Substitutions in a minibinder against a Marinicauda STAS/SEC14 domain-containing protein

The target is a STAS/SEC14 domain-containing protein from Marinicauda, possibly a single domain of it.

Target sequence: MSRSLEIDDGIILSRRVGSVDWEEAMESFSLYSAMVEDSGARKLLMDMSEAEIHIPAGEARGLAQMFVRSTPDSLSVAAVLPTRETGYRFIQAFQEVVAGEGRTIAVVETEDQARAFLRSSPGDEAEAKNQEKGGPVARFFAGLLGRA

Starting binder sequence: MSEEVKAVIRLLEELIEILESNFGDDKFARLSIKMINKLKNRFESSGGSPKTRRAIKFILYVDKRDVVKRFGDRDPEIVEKFEEIVDEILEILD

Backbone model:
């Protein structure tokens, strides 16, 4: 299992290779929260194309609720499905909860589709607002991550 | 099971008890209790693994913030106790 996380042209680009379990998903959310606060970026691409998702669909609500609670409403999300059909029920359930909270989210088959979705999405205006609100939460999570 | 793991589990149980005893009818509190129970069980079964530690720290930091926002005006002494226990767990796991 490996993970990369970077900002590419205003997009938080998260790539996962290999198995993803409940703890690893939760850790990813803490990283997204910290990067959003530090960078002001409001576009997230979750590339799971080479991932194997080992999270039961029944866990989707709790994880999605934590994702929503830890990221701004203005964050637009595009998720690239694994090429292996693992965890599709989990991903669908996660998407439904996040979208039900009024978030901009799409689940797509390719990175190009994800980038096209994010280019057409709102999110650029929130960058300025986020810099005014960059505060204790981002600094706390950055401290946790820096200890890794 | 190590003494550190036992101590964290007891403190997680105290958080659950505070939420149940004081805010048990509240939907947010019930969801928080379910999540804290999940953390307790995963921490115990993993023997305090690094991944589970990071999950606990993240979730409890977010819960502390939200408990203060939701209950802090109504029950400041109870919320202060909740915060103190969260901070103790975070210190042990640090």
């Amino acid at each position: 299992m490996s993970r990369s996380l970077e900002i590419d042209d205003g997009i938080i680009l998260s790539r996962r290779v290999g198995s993803v379990d409940w703890e690893e998903a939760m850790e990813s959310f803490s990283l997204y929260s910290a990067m959003v606060e530090d960078s002001g970026a409001r576009k997230l691409l979750m590339d799971m194309s080479e991932a194997e998702i080992h999270i039961p669909a029944g866990e989707a609500r709790g994880l999605a609720q934590m994702f929503v609670r830890s990221t701004p409403d203005s964050l637009s999300v595009a998720a690239v499905l694994p090429t292996r059909e693992t965890g599709y029920r989990f991903i669908q359930a996660f998407q439904e909860v996040v979208a039900g909270e009024g978030r901009t989210i799409a689940v797509v088959e390719t990175e190009d589709q994800a980038r096209a979705f994010l280019r057409s999405s709102p999110g650029d205006e929130a960058e300025a607002k986020n810099q005014e609100k960059g505060g204790p939460v981002a600094r706390f999570f950055a401290g946790l991550l820096g200890r890794a | 099971m190590s003494e550190e793991v036992k101590a964290v589990i007891r403190l997680l149980e105290e958080l659950i008890e505070i939420l149940e005893s004081n805010f048990g009818d509240d939907k947010f509190a019930r969801l928080s209790i379910k999540m804290i129970n999940k953390l307790k069980n995963r921490f115990e079964s993993s023997g305090g693994s690094p991944k589970t530690r990071r999950a606990i720290k993240f979730i409890l930091y977010v819960d502390k913030r939200d408990v203060v926002k939701r209950f802090g005006d109504r029950d400041p002494e109870i919320v202060e106790k909740f915060e103190e226990i969260v901070d103790e767990i975070l210190e042990i796991l640090d």

All structures and binding effects described here are computed predictions, not measurements.

Design 1. Q: Is the predicted effect of the binder substitution p.Arg42Glu on affinity enhancing, neutral or detrimental? A: Strongly detrimental, so the starting binder remains the parent sequence. Arg42, on binder helix 2, lies against target Trp22 and Glu23 and forms a salt bridge with the latter. Glutamate gives up these contacts and puts a negative charge beside Glu23, probably turning attraction into repulsion.

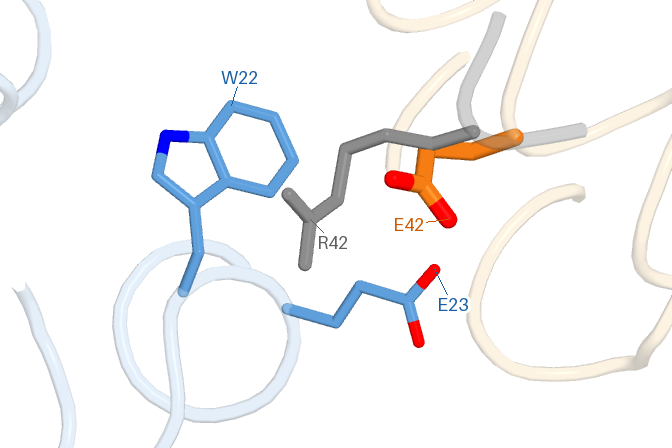
Close-up of p.Arg42Glu, with the old side chain in gray, the new one in orange, and target Trp22 and Glu23 in blue. Here and below, any dashes link polar atoms that lie close in one sampled model; the text goes by what most predictions agree on, which may be fewer bonds.

Design 2. Q: What does p.Leu39Glu do to the modelled interaction with the target? A: It loosens it greatly and is dropped. Leu39, on binder helix 2, rests against target Trp22. Glutamate hydrogen-bonds to that ring instead, but also sits near the negative charge of target Glu23. Binder Leu31 and Met35 gain contacts with target Gln65 and Met66, respectively, yet repulsion and lost hydrophobic packing seem to outweigh the gains.

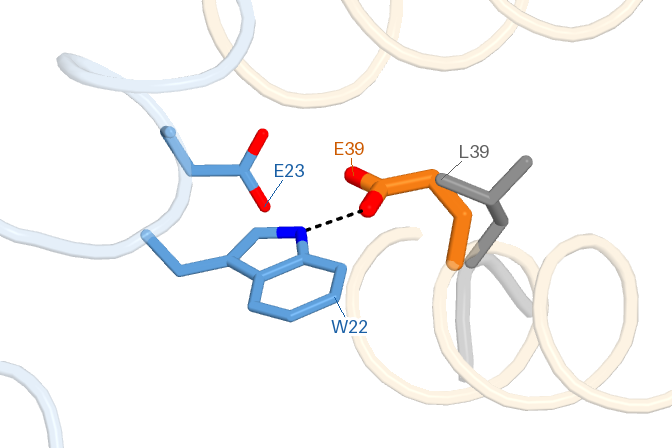
The p.Leu39Glu substitution beside target Trp22 and Glu23.

Design 3. Q: What is p.Asp66Trp likely to do to binding? A: It is predicted to diminish it sharply, so Asp66 stays. This aspartate on binder helix 3 forms a salt bridge with target Arg69, which an uncharged tryptophan cannot do. Losing the charge pair is a plausible cause, but the tryptophan's placement is too uncertain to say what it touches.

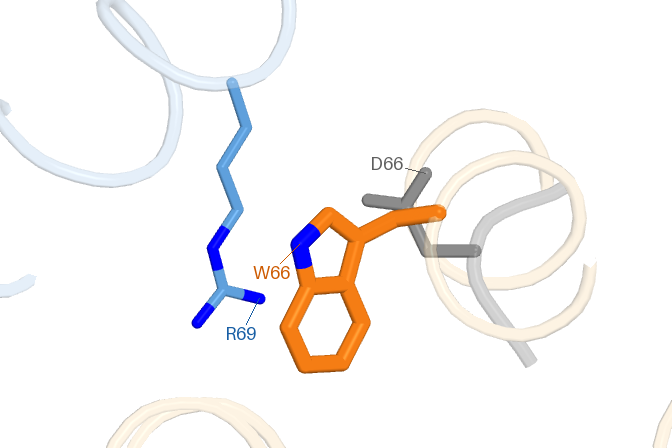
The p.Asp66Trp substitution with target Arg69.

Design 4. Q: Is p.Arg65Trp expected to be enhancing, neutral or detrimental for affinity? A: Highly detrimental, and the parent sequence stands. Arg65, on binder helix 3, hydrogen-bonds to the backbone of target Arg69. Tryptophan trades that bond for contact with target Pro136 and Val137. The new nonpolar packing appears to be a poor replacement for a directional bond to the backbone.

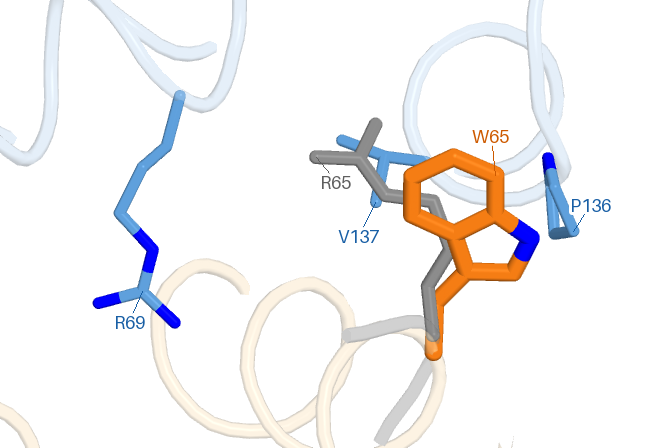
Close-up of p.Arg65Trp with target Arg69, Pro136 and Val137.

Design 5. Q: How does p.Asp63Val change the predicted interaction? A: It loosens it considerably and is not kept. Asp63, on binder helix 3, also forms a salt bridge with target Arg69, whereas valine only grazes that residue. Binder Val62 loses its contact with Arg69 too. Gains elsewhere, including a hydrogen bond from binder Ser32 to the same arginine, apparently cannot make up for the missing charge.

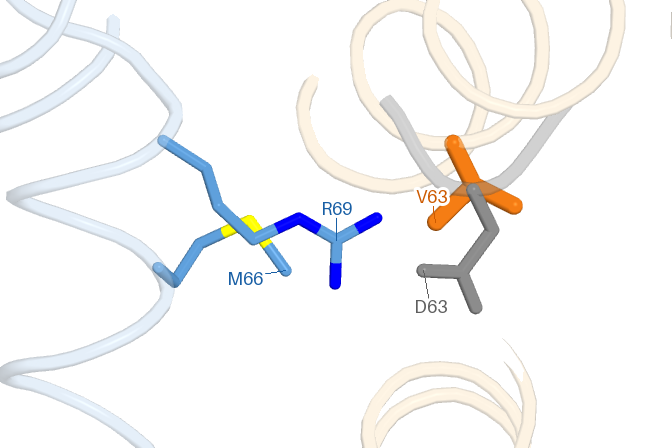
The p.Asp63Val substitution with target Met66 and Arg69.

Design 6. Q: What is p.Lys51Arg expected to do to binding? A: Nothing notable, so the parent sequence keeps lysine. At this position on binder helix 3, both side chains form salt bridges with target Asp21 and Glu24 and lie against Glu23, although arginine lacks lysine's additional packing against Glu24. Either positive residue seems to suit this acidic patch.

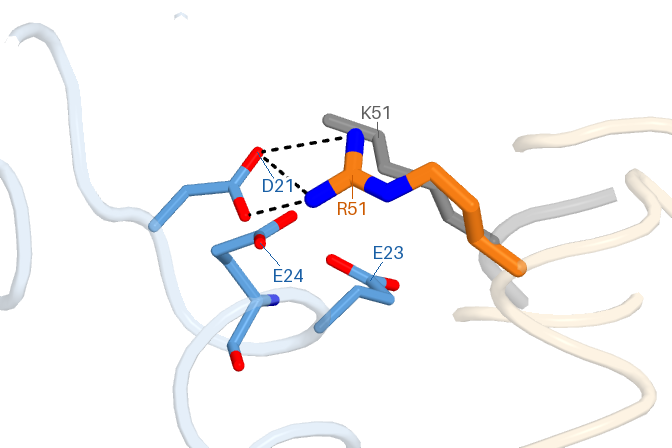
Close-up of p.Lys51Arg with target Asp21, Glu23 and Glu24.

Design 7. Q: Is the computed effect of p.Asp63Asn on affinity enhancing, neutral or detrimental? A: Strongly detrimental, and the substitution is discarded. Asparagine has nearly the shape of aspartate but no charge, and the salt bridge with target Arg69 becomes a hydrogen bond. Binder Met35 also shifts from target Gly62 to Met66. Together with the valine result, this suggests that binder position 63 needs a negative charge and that polarity is not enough.

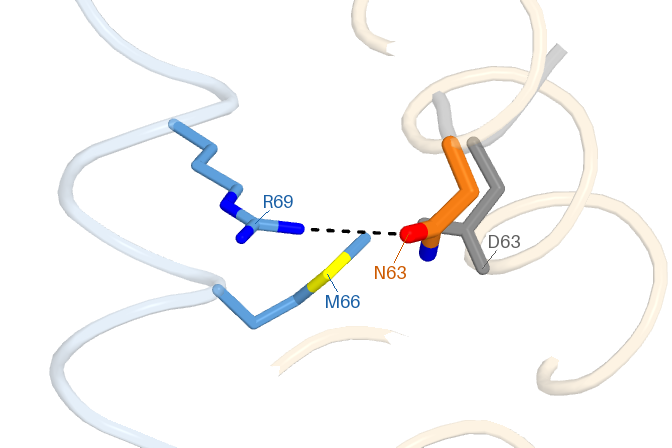
The p.Asp63Asn substitution with target Met66 and Arg69.

Design 8. Q: What does p.Met35His do to the modelled interaction? A: It loosens it greatly, so methionine stays. On binder helix 2, both side chains touch target Trp22 and Gly62. Binder Leu31 gains contacts and binder Lys34 forms a salt bridge with target Glu59, while binder Arg42 loses touch with Trp22. These shifts do not readily explain so large a drop; a rigid, polar ring may fit less well than a flexible, nonpolar chain.

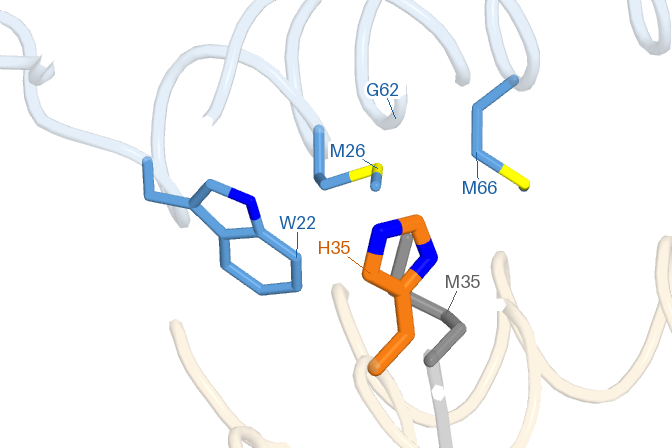
Close-up of p.Met35His with target Trp22, Met26, Gly62 and Met66.

Design 9. Q: What is p.Leu31Asn likely to do to binding? A: It is predicted to enhance it, and this design becomes the parent sequence. Position 31, on binder helix 2, only brushes target Gln65 with either side chain, so the contacts do not explain the gain. One possibility is that a polar amide suits the rim of the interface better than leucine does.

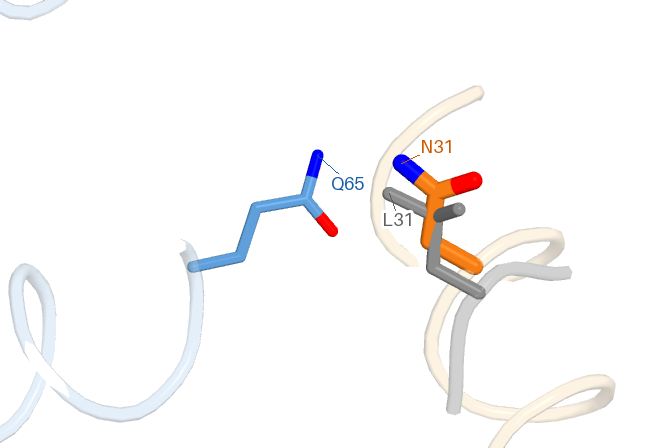
The p.Leu31Asn substitution beside target Gln65.

Design 10. Q: Is p.Phe28Met predicted to be enhancing, neutral or detrimental for affinity? A: Detrimental, so Phe28 is retained. Either residue lies against target Arg69 from binder helix 2, but a flat aromatic ring may be the better partner for arginine's positive guanidinium group. Other shifts blur that reading: among them, binder Lys27 gains a salt bridge with target Glu101, and binder Ile59 loses contact with target Trp22.

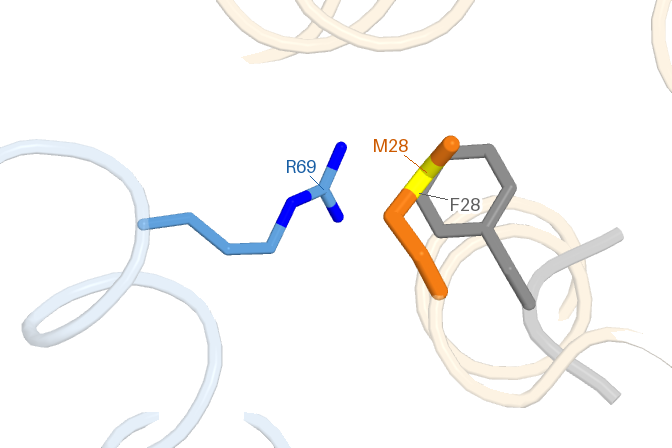
Close-up of p.Phe28Met with target Arg69.

Design 11. Q: How does p.Ala55Leu change the computed interaction? A: It loosens it and is not carried forward. Ala55, on binder helix 3, touches target Met26, and leucine also reaches Glu23 and Glu27. However, binder Lys51 loses its salt bridge with target Asp21, binder Thr52 its hydrogen bond to Glu23, and binder Arg54 its packing against Glu27. The extra bulk probably disturbs these neighbours.

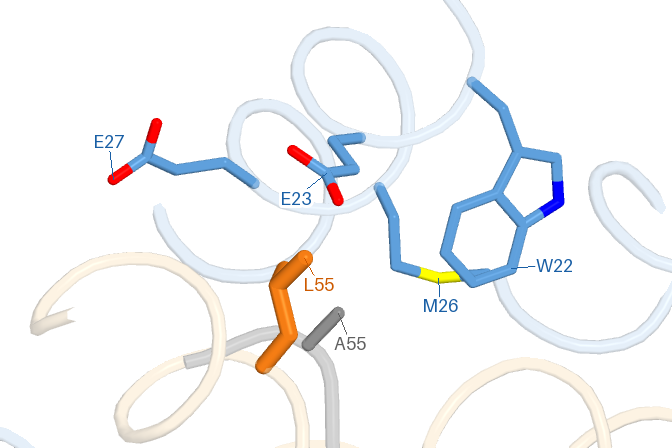
The p.Ala55Leu substitution with target Trp22, Glu23, Met26 and Glu27.

Design 12. Q: What is p.Arg42Glu expected to do to binding now that the parent sequence carries Asn31? A: Diminish it sharply, so arginine stays. The binder again loses a contact with target Trp22 and a salt bridge with target Glu23, and here binder Thr52 also loses its hydrogen bond to Glu23. As in design 1, two negative charges close together are a likely cause.

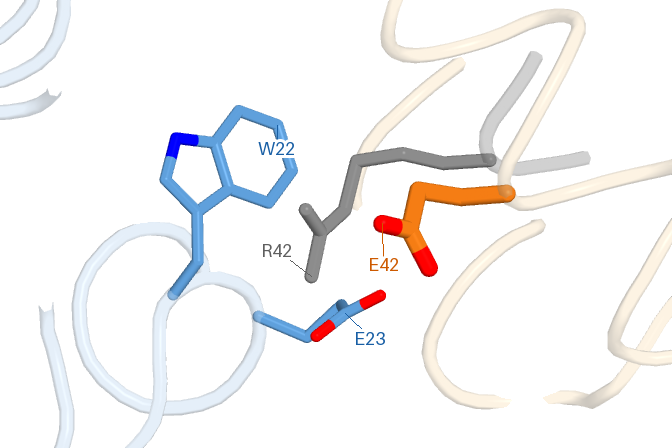
Close-up of p.Arg42Glu with target Trp22 and Glu23.

Design 13. Q: Is the modelled effect of p.Ile59Leu on affinity enhancing, neutral or detrimental? A: Highly detrimental, and Ile59 is kept. From binder helix 3, isoleucine nestles against target Trp22, Met26 and Met66. Leucine reaches only Met66, and binder Thr52 loses its hydrogen bond to target Glu23. Because the two side chains are isomers, the fit to this hydrophobic patch seems to depend on where the chain branches.

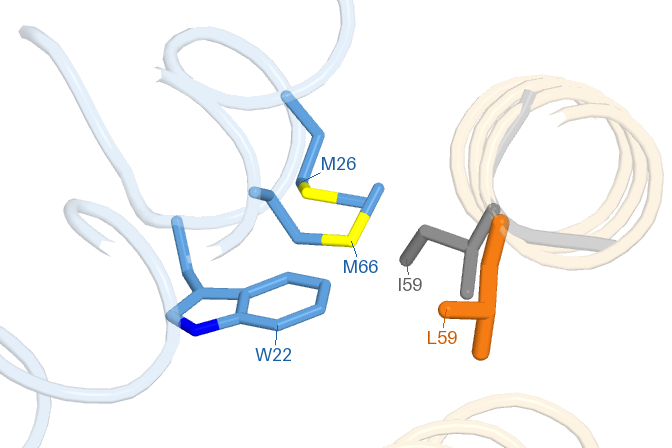
The p.Ile59Leu substitution with target Trp22, Met26 and Met66.

Design 14. Q: What does p.Asp63Glu do to the predicted interaction? A: It tightens it, and Glu63 joins Asn31 in the parent sequence. Glutamate preserves the salt bridge with target Arg69, and its extra methylene group may let the charges meet at a better distance or angle. Elsewhere, binder Ala55 gains contact with target Glu23, while binder Met35 loses contact with target Trp22.

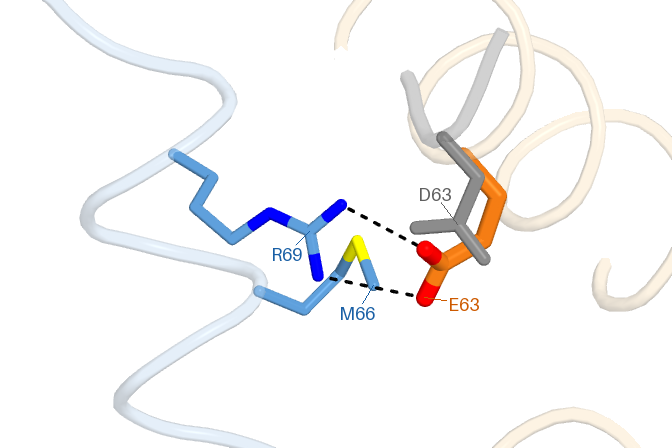
Close-up of p.Asp63Glu with target Met66 and Arg69.

Design 15. Q: What is p.Glu63Tyr likely to do to binding? A: It is predicted to diminish it greatly, so glutamate remains. Tyrosine leans against target Met66 and Arg69, and binder Ala55 gains contact with target Met26, but the salt bridge is gone. Valine, asparagine and tyrosine all fare poorly here, which points to charge as the main requirement.

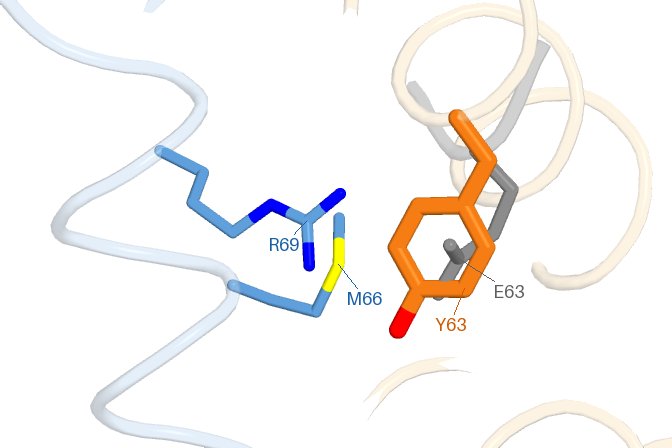
The p.Glu63Tyr substitution with target Met66 and Arg69.

Design 16. Q: With Asn31 and Glu63 in the parent sequence, is p.Met35His expected to be enhancing, neutral or detrimental for affinity? A: Detrimental, and it is not adopted. Binder Met35 now touches target Met26 and Gly62. Histidine keeps Gly62, exchanges Met26 for Met66 and hydrogen-bonds to target Gln65. Meanwhile, binder Arg42 and Phe58 lose packing against target Glu23 and Met66, respectively. As in design 8, the ring may unsettle neighbouring contacts.

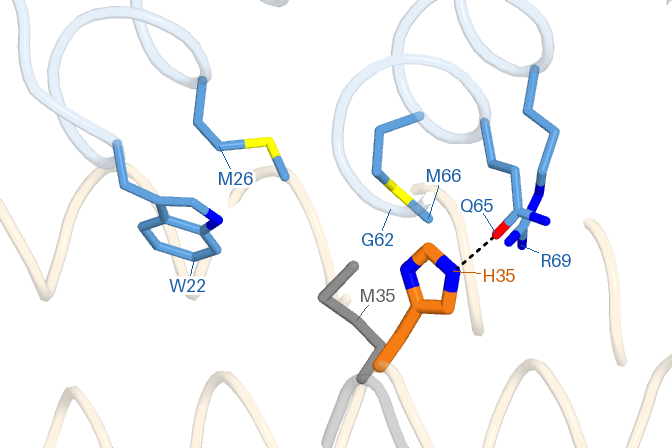
Close-up of p.Met35His with target Trp22, Met26, Gly62, Gln65, Met66 and Arg69.

The best overall is design 14, p.Leu31Asn + p.Asp63Glu. It is predicted to bind far better than the starting binder, and its interface is modelled with confidence.

Final binder sequence: MSEEVKAVIRLLEELIEILESNFGDDKFARNSIKMINKLKNRFESSGGSPKTRRAIKFILYVEKRDVVKRFGDRDPEIVEKFEEIVDEILEILD

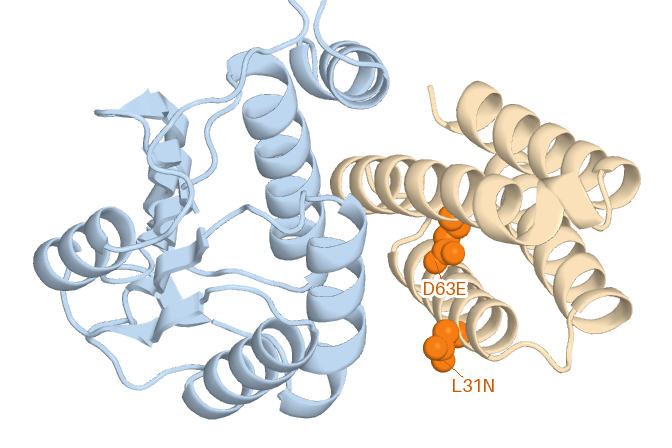
The whole final complex, with the target in pale blue, the binder in pale orange and the side chains changed by p.Leu31Asn + p.Asp63Glu as orange spheres.

Q: What does this target want from a binder? A: Around target Arg69, the predictions favor negative charge at binder positions 63 and 66, with glutamate preferred at 63. They also favor binder Phe28 against that arginine's side chain and binder Arg65 bonded to its backbone. Opposite target Asp21, Glu23 and Glu24, they favor positive binder residues: arginine at 42 and either lysine or arginine at 51.

For the hydrophobic surface formed by target Trp22, Met26 and Met66, the preferred binder residues are Met35, Leu39 and the beta-branched Ile59, with a small alanine at 55 and asparagine at the rim in position 31. Binder Phe58, Tyr61 and Val62 also cover nonpolar parts of the target, though no design tests them.

The predictions argue against removing the charges that face target Arg69, placing acids near target Glu23, putting tryptophan at binder position 65, adding bulk at 55, or using histidine at 35 or leucine at 59.